Side-chain edits in a minibinder against a DUF4926 protein

Let us begin with a phenylalanine, its ring exposed on a strand of our target, a DUF4926 domain-containing protein from Micrococcales. Around it lie neighbouring strands, several loops and an arginine-rich tail. Facing this site is a helical minibinder of 93 residues. Every structure here is predicted, and every change in binding is computed from those structures rather than measured.

The target sequence: MAAIIGVMPEHRWSPPIHPDPPEDQPLGIDAPPAPDRVSGYPAVWVQVEFTRSGPQTCPGFVEQADGDVVYVQLVHMGFVHHVWVPMDRLKKRSLRPQGRR

The starting binder: SLVELIVRDVRNLVAYLRQHFAEAGKREISRRYREFKRAVRRARSKREMRRLLRAFFDLLLDRIDREEVDEERRPPLKEIARLQEDFIERAIQ

That phenylalanine is target F61. The binder's fourth helix lies across it, along with target Y41 and V75. The first helix meets the target loop from I17 to D20, and the third meets the target's terminal R101. Each step edits the current lead, the best binder so far, and is ranked against it.

Step 1. We start with R82L, in the fourth helix, where the arginine hydrogen bonds to the backbone of target R101. The variant ranks lower. Leucine rests against target Q98, and the tail's contacts rearrange, with binder E85 switching its salt bridge from target R101 to R100. The arginine probably helps hold the tail in place, and we keep it.

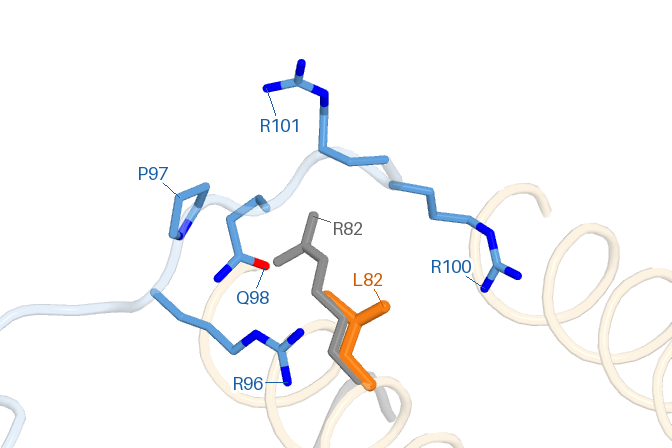
R82L beside target Q98, R100 and R101, with the old side chain in gray, the new one in orange and target residues in blue. Only one of the repeated predictions is pictured each time, with dashes for its possible hydrogen bonds; the text follows the consensus of the predictions, so the two can differ.

Step 2. Further along that helix, Q84F replaces a glutamine that touches only target G78. This ranks higher and becomes the current lead. The ring reaches target V75, G78, F79 and V80, while binder N12 trades a hydrogen bond to the backbone of target D20 for one to G78. Covering this largely nonpolar patch is the likely gain.

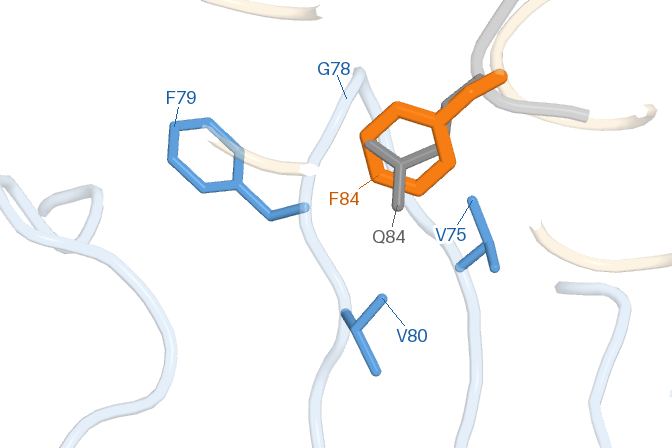
Q84F with target V75, G78, F79 and V80.

Step 3. Now take E72Q/L83M. The glutamate, in a binder loop, touches target G40 and Y41 and hydrogen bonds to the G40 backbone; the leucine sits on target P59 and V75. The pair ranks far lower. Glutamine keeps only the hydrogen bond. Methionine adds target F61, but binder F87 comes away from target M77 and G78. Both ends of the fourth helix may be less well seated, though we cannot divide the blame.

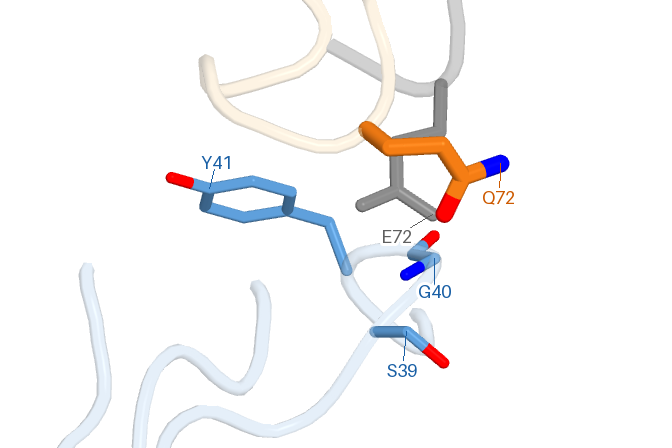
E72Q beside target S39, G40 and Y41.

Step 4. Q19F/F87S changes a first-helix glutamine lying against target I17 and a fourth-helix ring lying against target M77 and G78. The ranking is about the same, so the current lead stays. The new phenylalanine only grazes I17, and the serine finds no lasting partner. These outlying contacts appear dispensable, unless the edits offset each other.

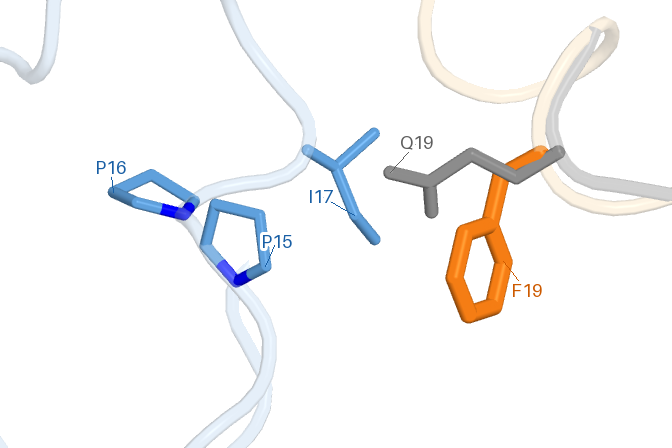
Q19F near target P15, P16 and I17.

Step 5. R54Y/R73L removes two arginines. Binder R54, in the third helix, lies against the like-charged target R101. Binder R73, in the fourth, touches and hydrogen bonds to target Y41 and forms a salt bridge with target E63. The result ranks lower. Tyrosine keeps contact with R101 and adds a backbone hydrogen bond, whereas leucine merely leans on Y41. Losing the polar contacts of R73 plausibly outweighs any relief from repulsion.

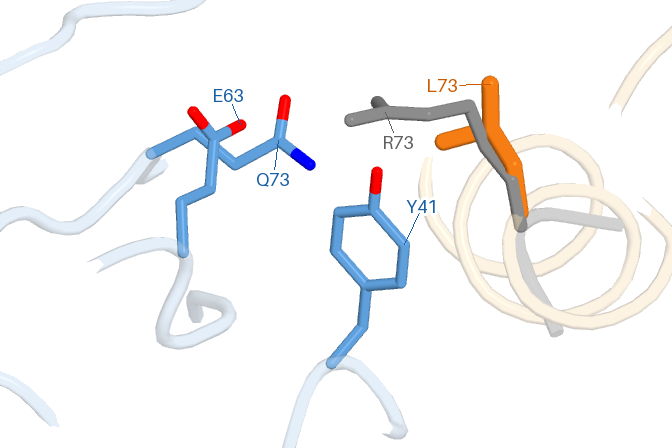
R73L with target Y41, E63 and Q73.

Step 6. Consider Y16S/L61Y. The first-helix tyrosine touches target I17 and V80 and hydrogen bonds to target Q73, and the third-helix leucine touches target R101. This design ranks far lower. Serine retains only V80, the new tyrosine has no stable contact, and hydrogen bonds to target H18 and Y41 disappear elsewhere. Such scattered losses suggest that the binder shifts, which either edit could cause.

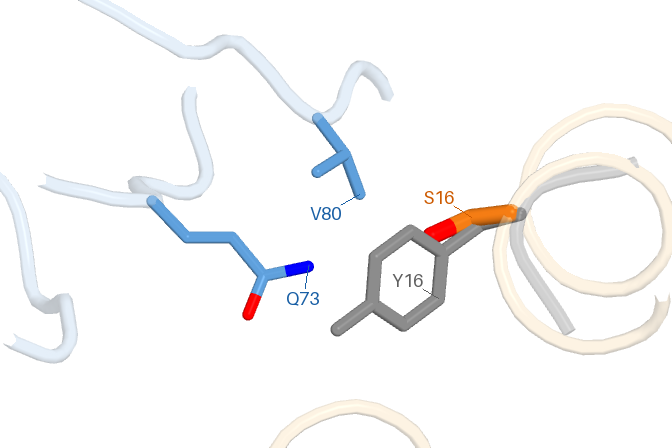
Y16S near target Q73 and V80, with the old binder superimposed on the new pose.

Step 7. In L83F/E85R, both in the fourth helix, the leucine touches target P59 and V75, and the glutamate pairs with target R101. The variant ranks about level and is not kept. Phenylalanine meets the same two residues, and arginine hydrogen bonds to the R101 backbone. The larger ring finds no new partner, and one polar contact may stand in for another.

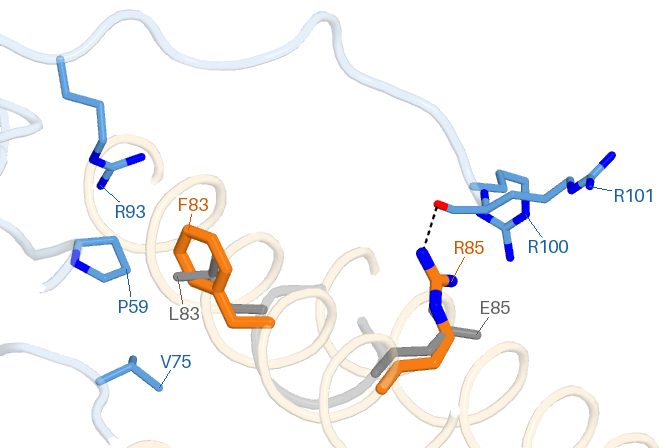
L83F/E85R with target P59, V75 and R101.

Step 8. Next is P76V/R82Y. The proline, early in the fourth helix, sits on target Y41 and F61; the arginine touches target R101 and hydrogen bonds to its backbone. We see little change in rank, and the current lead holds. Valine meets both rings, tyrosine lies against R101 without the hydrogen bond, and binder Y16 gains packing against target Q73. The edits could each be neutral, or they could cancel.

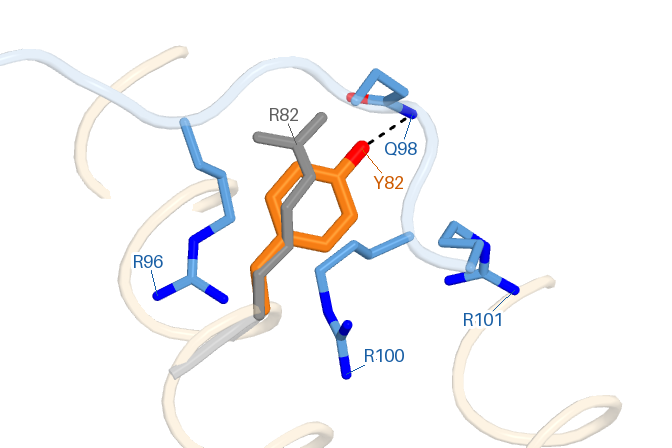
R82Y beside target R96, Q98, R100 and R101.

Step 9. V10A/P76V replaces the same proline on target Y41 and F61, along with a first-helix valine that has no regular target contact. The combination ranks higher, and both edits go forward. Binder A10 stays off the target, V76 meets both rings, and Y16 again settles against target Q73. Valine may fit the rings better, or alanine may favor the first helix; the contacts alone do not decide.

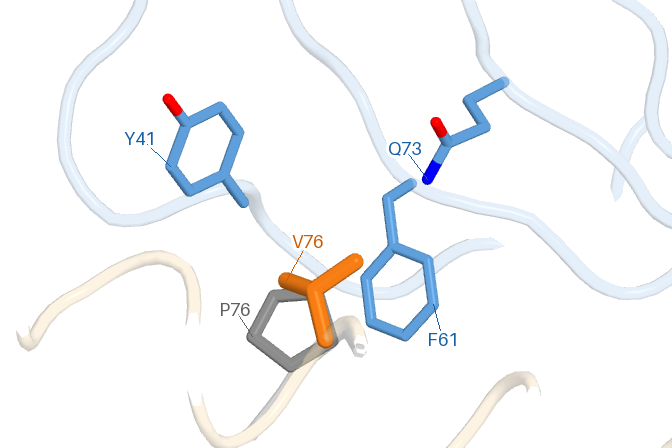
P76V with target Y41, F61 and Q73.

Step 10. With L61F/V76A, we enlarge the leucine against target R101 and shrink the valine against target Y41 and F61. This one ranks lower. The binder's new phenylalanine still touches R101, but alanine reaches only target F61, and contacts with target I17 and M77 drop away elsewhere. A methyl group is probably too small to span both rings, although L61F may contribute.

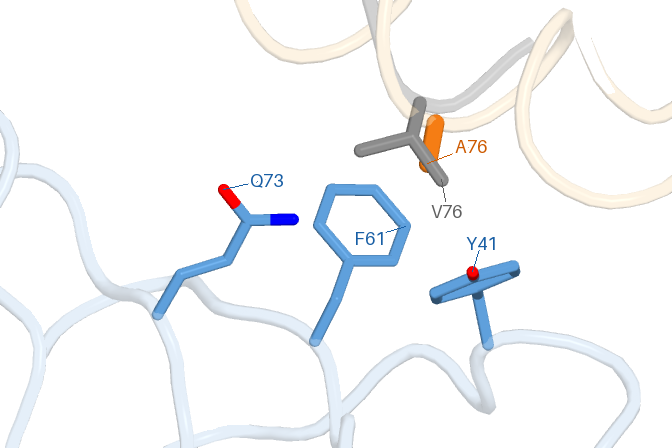
V76A with target Y41, F61 and Q73.

Step 11. R73K/I80L makes two conservative swaps in the fourth helix. The arginine engages target Y41 and E63, and the isoleucine touches target F61, Q73 and V75. Together they rank lower. Lysine still touches Y41 but makes neither the hydrogen bond nor the salt bridge, and leucine meets target V80 in place of the old partners. It seems that matching charge or greasiness is not enough when shape changes.

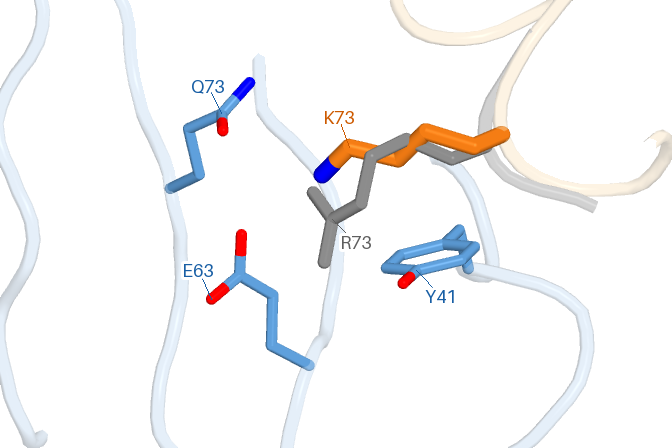
R73K beside target Y41, E63 and Q73.

Step 12. We turn to E79P/F84V. The glutamate lies on target F61 and L95 and forms salt bridges with target R93 and R96; the phenylalanine covers target V75, G78, F79 and V80. The variant ranks far below the current lead. Proline keeps only F61, valine keeps only V75, and hydrogen bonds to target G40 and Y41 vanish too. Lost charge pairs, a less covered patch and a proline within the fourth helix could all contribute.

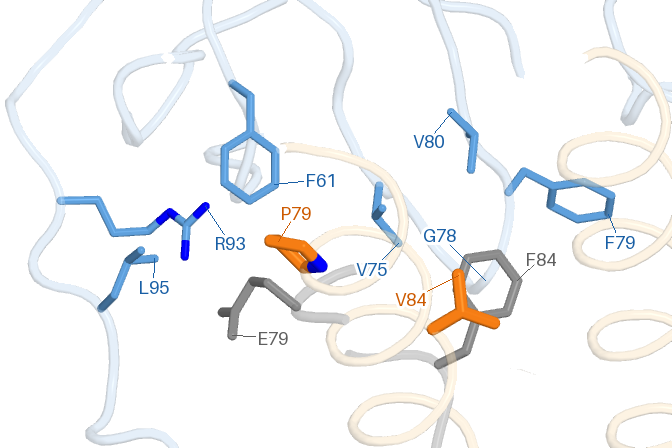
E79P/F84V with target F61, V75, G78, F79, V80, R93 and L95.

Step 13. V76M, on its own, lengthens the side chain resting on target Y41 and F61. Its rank is essentially unchanged, so valine stays. Methionine touches both rings and reaches target Q73, while binder R73 loses its salt bridge to target E63. There appears to be room for a longer nonpolar residue, with no net benefit.

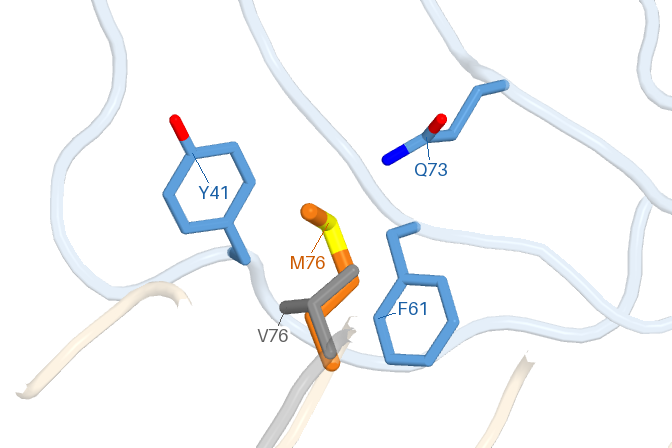
V76M with target Y41, F61 and Q73.

Step 14. Y16V removes the first-helix ring that touches target I17, Q73 and V80 and hydrogen bonds to Q73. It ranks about even with the current lead, which we retain. Valine touches only V80, just as serine does in step 6. So the lost tyrosine contacts alone are unlikely to explain that earlier drop; serine itself, L61Y or the different background may matter.

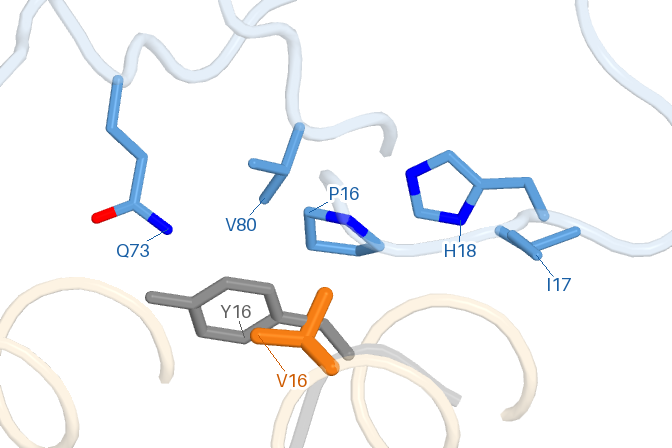
Y16V near target I17, H18, Q73 and V80.

Step 15. R11E/V76P reverses the charge of a first-helix arginine that touches target P19 and pairs with target D20, and swaps the valine on target Y41 and F61 for proline. The design ranks lower. Glutamate only brushes target I17 and H18. Proline keeps both rings, but binder Y16 loses packing against target I17 and Q73. An acid near D20 is plausibly unfavorable, and the proline may share the cost.

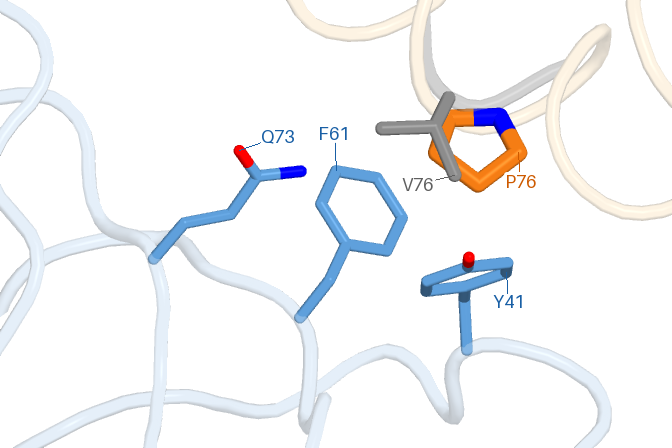
V76P with target Y41, F61 and Q73.

Step 16. D9P/I80T changes a first-helix aspartate touching target G78 and the isoleucine touching target F61, Q73 and V75. This pair ranks higher and becomes the current lead. Proline scarcely reaches G78, while threonine gives up the isoleucine's packing and hydrogen bonds to target Q73. A small hydroxyl side chain may suit that glutamine's amide better than a hydrocarbon does, but neither edit is tested alone.

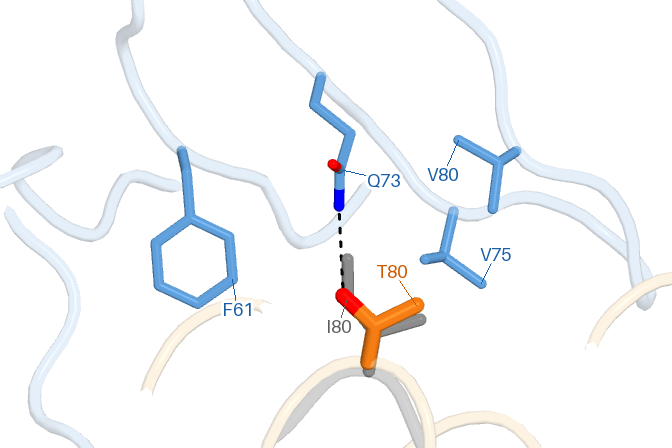
I80T with target F61, Q73, V75 and V80.

That design, carrying D9P/V10A/P76V/I80T/Q84F, is the best of the series. It ranks far higher than the start, and its interface is predicted with confidence.

Its sequence: SLVELIVRPARNLVAYLRQHFAEAGKREISRRYREFKRAVRRARSKREMRRLLRAFFDLLLDRIDREEVDEERRPVLKETARLFEDFIERAIQ

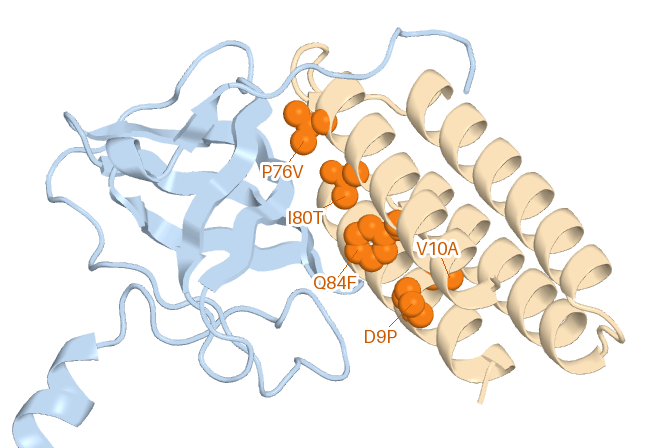
The whole final complex, with the target in pale blue, the binder in pale orange and side chains that differ from the start as orange spheres.

So what does this target want? The predictions favor a fourth helix that carries the interface with nonpolar side chains set among polar ones. The clearest preference, isolated by a single edit, is phenylalanine at binder position 84, over target V75, G78, F79 and V80. At binder position 76, valine or methionine spans target Y41 and F61. The best design also places leucine at 83 on target P59 and V75, and threonine at 80 as a partner for target Q73, although that threonine arrives with a second edit.

Around this core, the predictions favor keeping binder R82 against the target's tail. With less certainty, because the evidence comes from paired edits, they favor binder R73 beside target Y41 and E63, binder E79 beside target R93 and R96, binder E72 at the target's G40 loop, and binder R11 near target P19 and D20. Binder positions 16, 19, 85 and 87 each accept at least one substitution with little change in rank.

As for what to avoid, the predictions disfavor leucine at binder position 82, and every variant that replaces binder R73 ranks lower. The largest predicted losses come with E72Q/L83M, Y16S/L61Y and E79P/F84V, each of which also strips contacts beyond the edited positions.